# Substitutions in a minibinder against a PqqD family protein

The target was a PqqD family protein from a Gemmatimonadaceae bacterium.

Target sequence: MPLPIPHPDVIARALPDGSVLFHSSTEVYFGLNETGTLIWNALAEGAGSEEALTAAVLTRWPDASAGDVSCHVRELLADLSAEGLVVDPEAGVLRR

Starting binder sequence: HLLRKYKGKPTFKNLPESPEMKKYIEEEVAKARKEIEKLIEELEKQGASEEEIYRAVLEVKLEMYVKIYKKAKEIAEASGEDEEWLFRRRR

Computed backbone of the complex, before any changes:
């Protein structure tokens, strides 16, 4: 299944230990910790699968449980979708 | 005119739900709104474009959020709760 991409109206800004996603059209602010930031950056760079996201997290934190990481990746993706912070790749391309 | 367009109601996700956090958010939002009002007035006097005003206002909003985020981390740590945004540290 293809991963979503960042919504074009979402702006990400770095924080000391994480980042903030700001949806400029809805004025939603969504905070990310360091792990969430890594996942978001991978989405923005075109990560192809949830497995790639899980692997990226485990590379950075190799002592983490792969099952826990996989579960958290799915939960974050669901949360981002629920808040309108990501879109299907086809929908994001159609905005011109 | 333009001031009304920038007086939206912000929604903050993934933050502690406590009276201290709510009060801090209210204070910082109020400060940012006042700063934004002054900024828009000054930029309009200078003949700034709508896009330039939008970008300047955006920066004020993001700076506001940085303060709110830092406060949220302080509150979570003081309460003994790790941040639960994605992962808890395990020992």
């Amino acid at each position: 299944m293809p991963l979503p991409i960042p919504h074009p109206d979402v702006i990400a800004r770095a924080l000391p230990d994480g980042s903030v996603l700001f949806h400029s059209s809805t004025e939603v602010y969504f905070g990310l910790n360091e792990t969430g930031t890594l996942i978001w950056n991978a989405l923005a760079e075109g990560a192809g699968s949830e497995e790639a996201l899980t692997a990226a997290v485990l590379t950075r934190w190799p002592d983490a449980s792969a099952g826990d990481v996989s579960c958290h990746v799915r939960e974050l993706l669901a949360d981002l979708s629920a808040e309108g912070l990501v879109v299907d790749p086809e929908a994001g391309v159609l905005r011109r | 005119h333009l001031l009304r367009k920038y007086k939206g109601k912000p929604t903050f996700k993934n933050l502690p739900e406590s009276p201290e956090m709510k009060k801090y958010i209210e204070e910082e939002v109020a400060k940012a709104r006042k700063e934004i009002e002054k900024l828009i007035e000054e930029l309009e006097k200078q003949g700034a474009s709508e896009e330039e005003i939008y970008r300047a206002v955006l920066e004020v909003k993001l700076e506001m959020y940085v303060k709110i985020y830092k406060k949220a981390k302080e509150i979570a740590e003081a309460s003994g709760e790790d941040e639960e945004w994605l992962f808890r540290r395990r020992r």

Every structure here was predicted, and every binding outcome was inferred from those structures rather than measured.

## The helix 3 face and the strand region

The first variant changed binder Lys73 to Leu in helix 3 and Glu83 to Ile in helix 4. Lys73 had formed a salt bridge with target Asp17, while binder Glu83 had only grazed target Asn33. The pair was predicted to destabilize the complex severely, and the starting design remained the running best. The variant could not be placed reliably on the target. Leucine cannot pair with a carboxylate, which may have mattered, but the two effects were not separated.

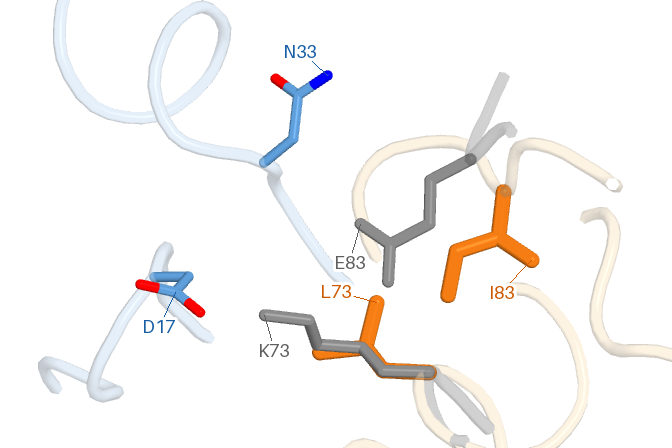
Binder Lys73 to Leu and Glu83 to Ile, overlaid on the earlier pose, with old side chains in gray, new ones in orange, and target Asp17 and Asn33 in blue. These views use one predicted model apiece and draw its polar contacts as dashes; the text counts only contacts that most of the models share.

Next, binder Asn14 to Val, just past the strand, was combined with Tyr65 to His in helix 3. Asn14 had rested against target Phe30 and Tyr65 against target Val20 and Tyr29, and both had hydrogen-bonded to the backbone of target Gly31. By the model, this variant was far less likely to bind, and it was dropped. Its position was uncertain. Valine's lack of a hydrogen-bonding side chain was one possible cause, although the histidine may also have contributed.

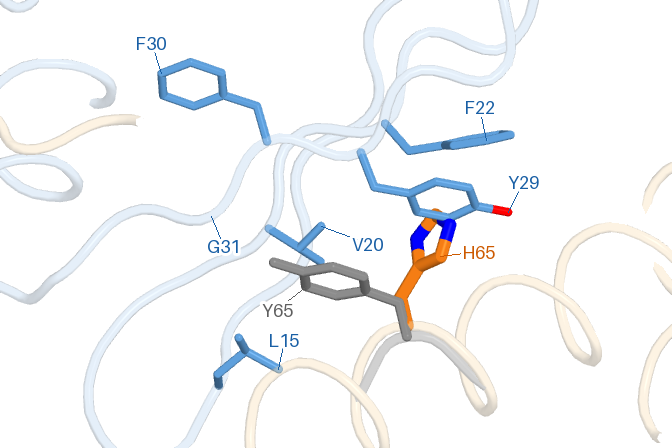
Binder Tyr65 to His, overlaid on the earlier pose near target Val20, Tyr29 and Gly31.

In the loop before the strand, binder Lys9 to Tyr replaced a residue that had merely brushed target Glu27. The substitution was predicted to impair binding greatly and was not kept. No dependable arrangement emerged, and the faint original contact did not explain so large a loss.

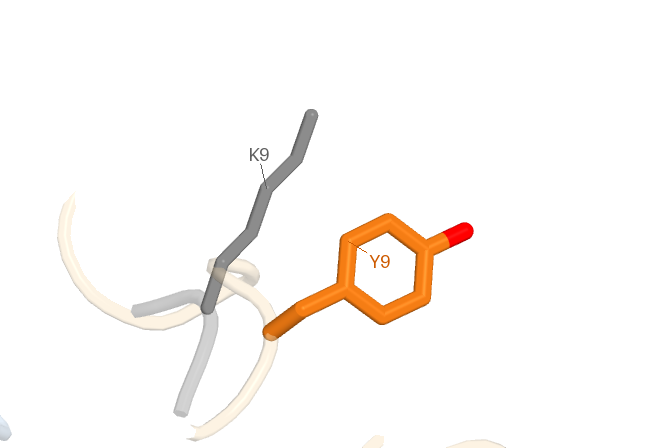
Binder Lys9 to Tyr, with no target residue close enough to be drawn.

Binder Val66 to Glu put a charge in helix 3, where valine had lain against target Leu15. It was predicted to improve binding, and the variant became the running best. Glu66 kept the Leu15 contact, binder Tyr65 gained one while losing its hydrogen bond to target Gly31, and binder Trp85 added a backbone hydrogen bond to target Asn33. Glutamate's methylene groups probably preserved the packing, while its charge may have suited nearby target Arg13.

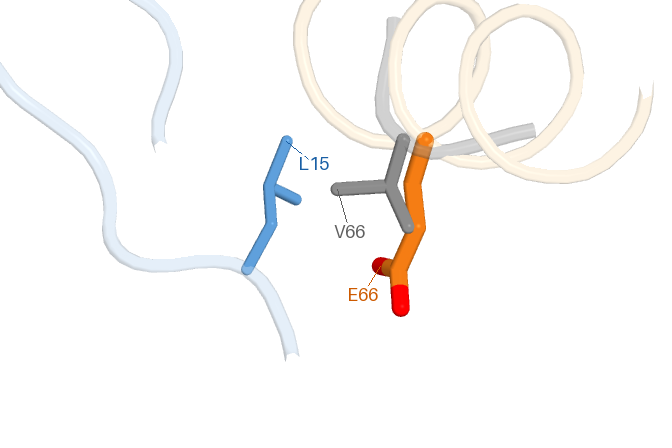
Binder Val66 to Glu beside target Leu15.

With Glu66 in place, binder Phe12 to Arg in the strand was paired with Tyr69 to His in helix 3. Phe12 had leaned on target Tyr29. Tyr69 had touched target Leu15 and hydrogen-bonded to the backbone of target Asp17 and Gly18. Predicted binding diminished sharply, so neither was retained. The new contacts could not be assigned, but exchanging two large aromatic groups for more polar ones plausibly removed useful packing.

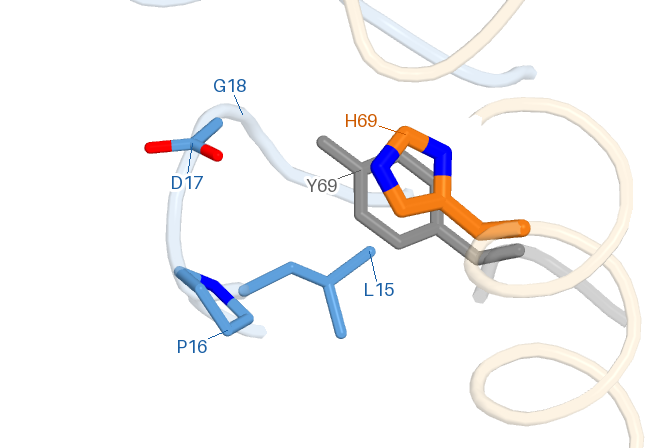
Binder Tyr69 to His, overlaid on the earlier pose by target Leu15, Pro16, Asp17 and Gly18.

Another variant carried binder Thr11 to Trp and Leu86 to Ala. Thr11, in the strand, had paired its backbone with target Glu27 and Tyr29 and touched target Val28; Leu86, in the C-terminal loop, had scarcely reached target Asn33 and Thr35. The model made binding much less likely, and the running best stood. No trustworthy placement was found. Threonine's branched side chain favors strands, so a bulky indole may have upset the pairing, though the alanine could not be excluded as a cause.

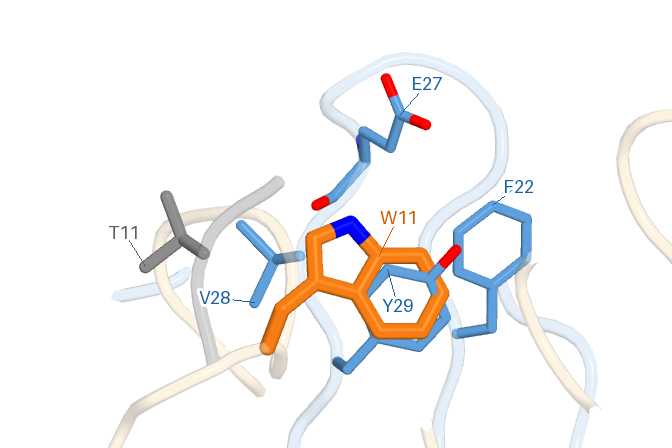
Binder Thr11 to Trp, overlaid on the earlier pose near target Phe22, Glu27, Val28 and Tyr29.

Binder Pro10 to Glu, just before the strand, came with Tyr54 to Phe in helix 3. Pro10 had sat against target Glu27 and Tyr29, and Tyr54 against target Ser24. These substitutions were predicted to destabilize the complex greatly and were discarded. The binding geometry was unresolved. Glutamate might have loosened the loop or repelled target Glu27, and the loss of the tyrosine hydroxyl might have added to the cost.

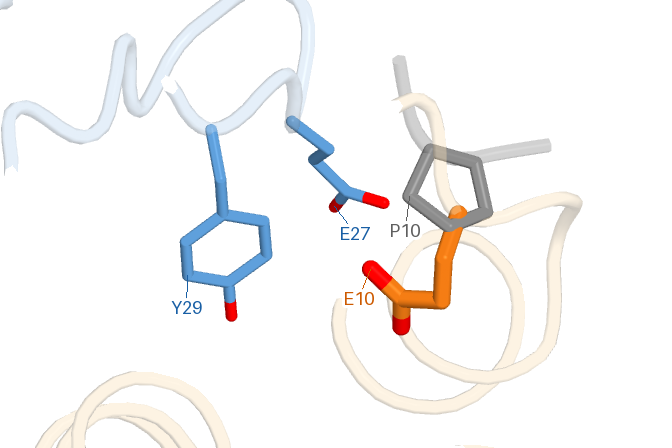
Binder Pro10 to Glu beside target Glu27 and Tyr29.

The next substitutions were binder Gly8 to Arg, in the same loop, and Glu77 to Arg, in helix 3. Gly8 had made marginal contact with target Glu27, and Glu77 had no consistent partner. Together they were predicted to boost binding, and both joined Glu66 in the running best. Arg8 lay against target Thr26 and Glu27, Arg77 found no steady contact, and binder Trp85 lost its hold on target Asn33. The added packing or the more positive charge near acidic target residues could have supplied the gain.

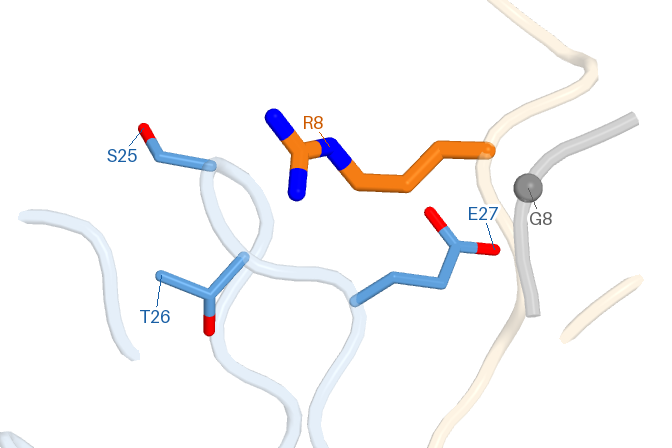
Binder Gly8 to Arg near target Ser25, Thr26 and Glu27.

## Around target Glu27 and Tyr29

Within helix 3, binder Lys61 to Ile accompanied Tyr69 to Arg. Lys61 had formed a salt bridge with target Glu27, while Tyr69 had touched target Leu15 and hydrogen-bonded to target Asp17. The variant was predicted to impair binding severely and was set aside. It adopted no reliable orientation. Losing the ion pair, the aromatic ring or both was a plausible cause.

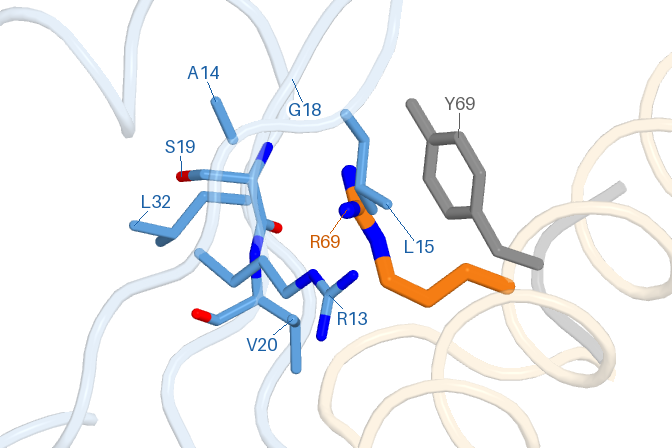
Binder Tyr69 to Arg, overlaid on the earlier pose near target Arg13, Leu15, Val20 and Leu32.

Binder Phe12 to Tyr added a hydroxyl to the strand's ring, which had rested on target Tyr29. By the model, the variant was far less likely to bind, so Phe12 stayed. Tyr12 still met Tyr29, but the binder shifted: its Thr11 left target Val28, and its Tyr65 exchanged contact with target Leu15 for Gly31. The site may have had little room for a polar group at the ring's tip.

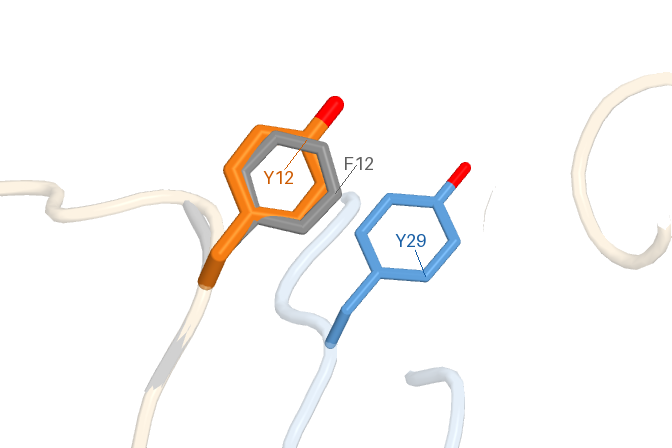
Binder Phe12 to Tyr against target Tyr29.

Binder Lys61 to Tyr then replaced the helix 3 salt-bridge partner of target Glu27 on its own. A large destabilization of the complex was predicted, and lysine was retained. Tyr61 settled against target Tyr29 and the binder moved. Its Thr11 lost backbone pairing with target Glu27 and gained it with Gly31, while its Arg8 and Pro10 left target Glu27 and Tyr29, respectively. This suggested that Lys61 had helped hold the strand in register.

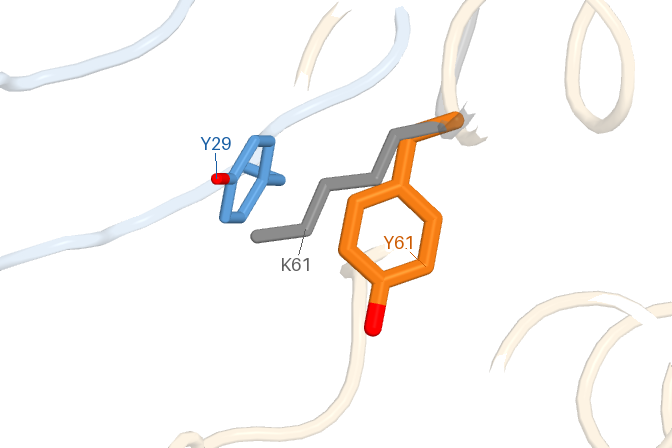
Binder Lys61 to Tyr beside target Tyr29, with the old binder overlaid on the new pose.

## Helix 3 and the C-terminal tail

Binder Tyr65 to Gly in helix 3 was combined with Phe87 to Trp in the tail. Tyr65 had covered target Leu15, Val20 and Tyr29, and Phe87 had contacted target Asn33, Thr35, Gly36 and Leu76. The pair was predicted to stabilize the complex and was carried into the running best. Gly65 only skimmed Val20 and Tyr29, while Trp87 lay against target His72. Binder Lys61 gained contact with target Phe22 and a backbone hydrogen bond to Tyr29, binder Leu62 reached target Ile11, and binder Tyr69 left Leu15. Removing the ring may have let helix 3 settle closer, but the tryptophan could equally have been responsible.

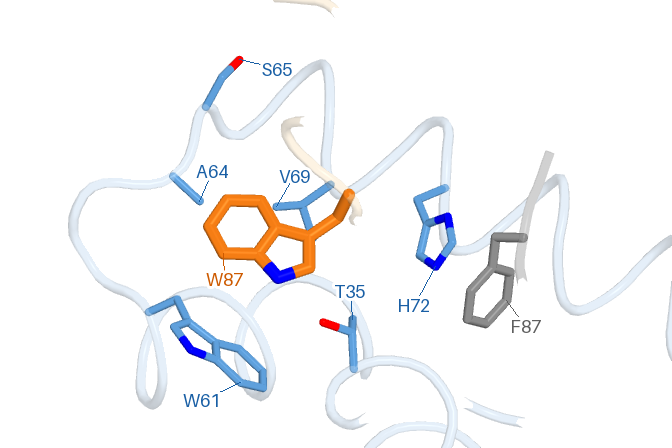
Binder Phe87 to Trp near target Thr35, Trp61, Val69 and His72, with the old binder overlaid on the new pose.

Binder Glu59 to Gly and Lys73 to Arg followed, both in helix 3. Glu59 had formed a salt bridge with target Arg13, and Lys73 by now simply touched target Asp17. Predicted binding was essentially unchanged, as was the running best. Gly59 had no lasting contact, whereas Arg73 made a salt bridge with Asp17. One ion pair may have offset the other, or neither mattered much.

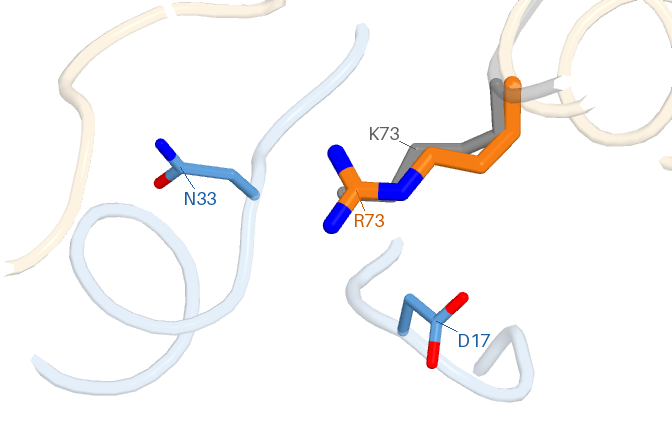
Binder Lys73 to Arg near target Asp17 and Asn33.

Binder Tyr24 to Phe in helix 2 was tried with Trp85 to Tyr in helix 4. Tyr24 had no regular target contact, and Trp85 had only brushed target Asn33 and His72. The model found the variant about as likely to bind, and it was not adopted. Neither new residue engaged the target steadily, which probably explained why the exchanges were tolerated.

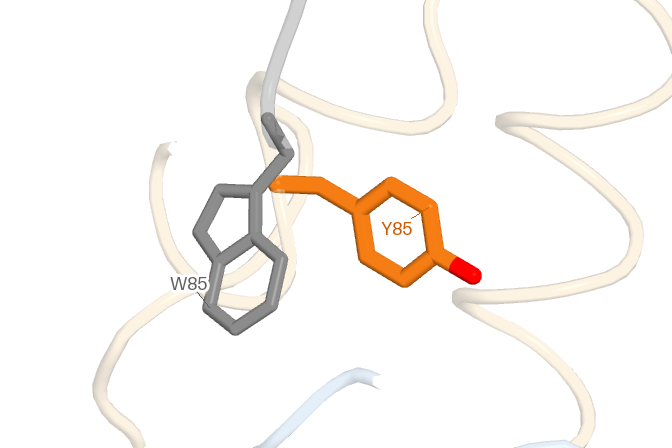
Binder Trp85 to Tyr, with the old binder overlaid on the new pose and no target residue close enough to be drawn.

At the binder's C terminus, Arg91 to His altered a residue without a stable partner on the target. It was predicted to leave binding about the same, and Arg91 remained. Histidine likewise made no persistent contact, consistent with a position outside the interface.

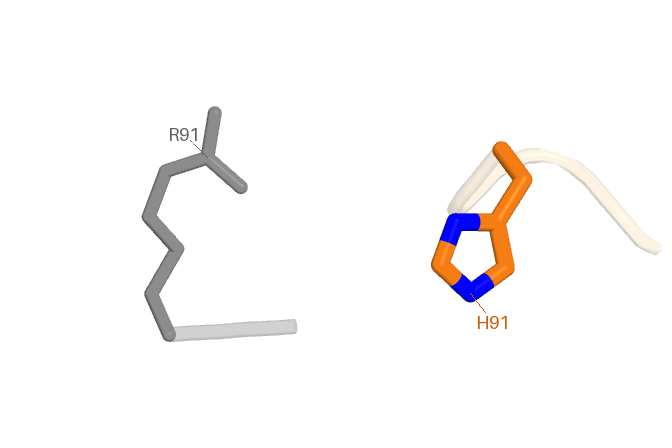
Binder Arg91 to His, with the old binder overlaid on the new pose and no target residue within drawing range.

In helix 3, binder Leu58 to Phe was paired with Lys61 to Arg. Leu58 had nestled against target Ile11 and Phe22. Lys61 had touched Phe22, formed the salt bridge with target Glu27 and made a backbone hydrogen bond to target Tyr29. The substitutions were predicted to diminish binding and were not kept. Both new residues preserved those contacts and also reached target Ser24, while binder Pro10 replaced Arg8 against Glu27. The contacts did not readily explain the decline, though two larger side chains might have crowded the site.

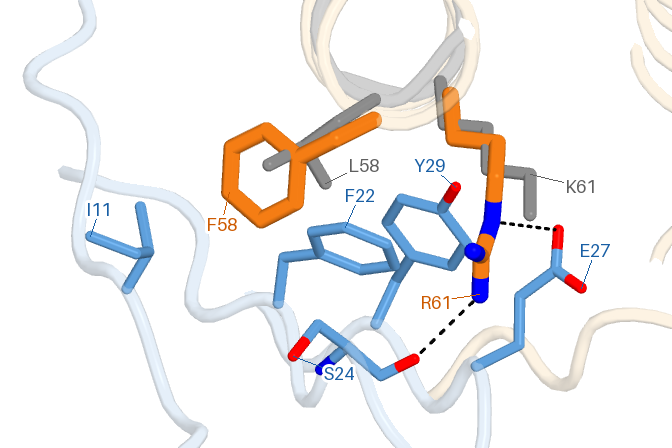
Binder Leu58 to Phe and Lys61 to Arg among target Ile11, Phe22, Ser24, Glu27 and Tyr29.

## The whole interface

The best design overall carried Gly8 to Arg, Tyr65 to Gly, Val66 to Glu, Glu77 to Arg and Phe87 to Trp. By the model, it was far more likely to bind than the starting design, and its interface was predicted with confidence.

Final binder sequence: HLLRKYKRKPTFKNLPESPEMKKYIEEEVAKARKEIEKLIEELEKQGASEEEIYRAVLEVKLEMGEKIYKKAKEIARASGEDEEWLWRRRR

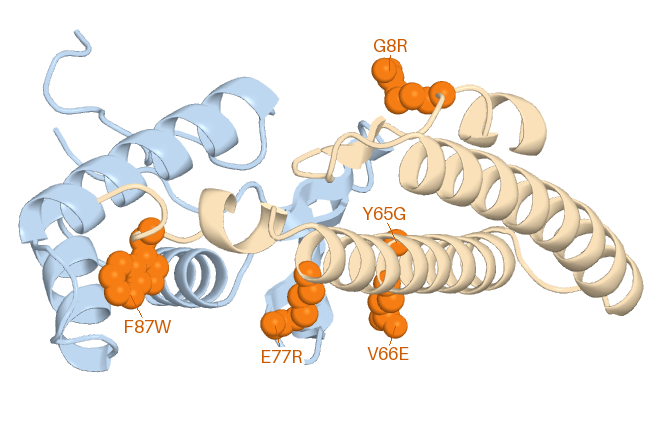
The whole final complex, with the target in pale blue, the binder in pale orange and side chains that differ from the start as orange spheres.

The predictions favored a short binder strand whose Thr11 and Lys13 paired with the backbone of target Glu27, Tyr29 and Gly31, with Lys13 also forming a salt bridge to target Glu83. Nonpolar binder Pro10, Phe12 and Met64 gathered around target Tyr29, and binder Asn14 hydrogen-bonded to Gly31. Every variant that altered binder positions 9 to 12 or 14 was predicted to impair binding greatly, although only Lys9 to Tyr and Phe12 to Tyr were tested alone.

Along helix 3, the favored design placed aliphatic Leu58 and Leu62 on target Ile11 and Phe22, and positively charged Lys61 opposite target Glu27. Its acidic Glu59 and Glu66 both formed salt bridges with target Arg13, while its basic Lys73 and Arg77 met target Asp17. With glycine at binder position 65, aromatic Tyr69 covered target Val20 and Tyr29, much as Tyr65 once had. At the margins, binder Arg8 touched target Glu27 and binder Trp87 touched target His72.

Of the retained substitutions, only Val66 to Glu was isolated; the others were supported as pairs. Overall, the predictions favored keeping the strand and its nonpolar packing intact and matching the target's charges around it. They argued against tyrosine at binder positions 9, 12 or 61, and against enlarging positions 58 and 61 together.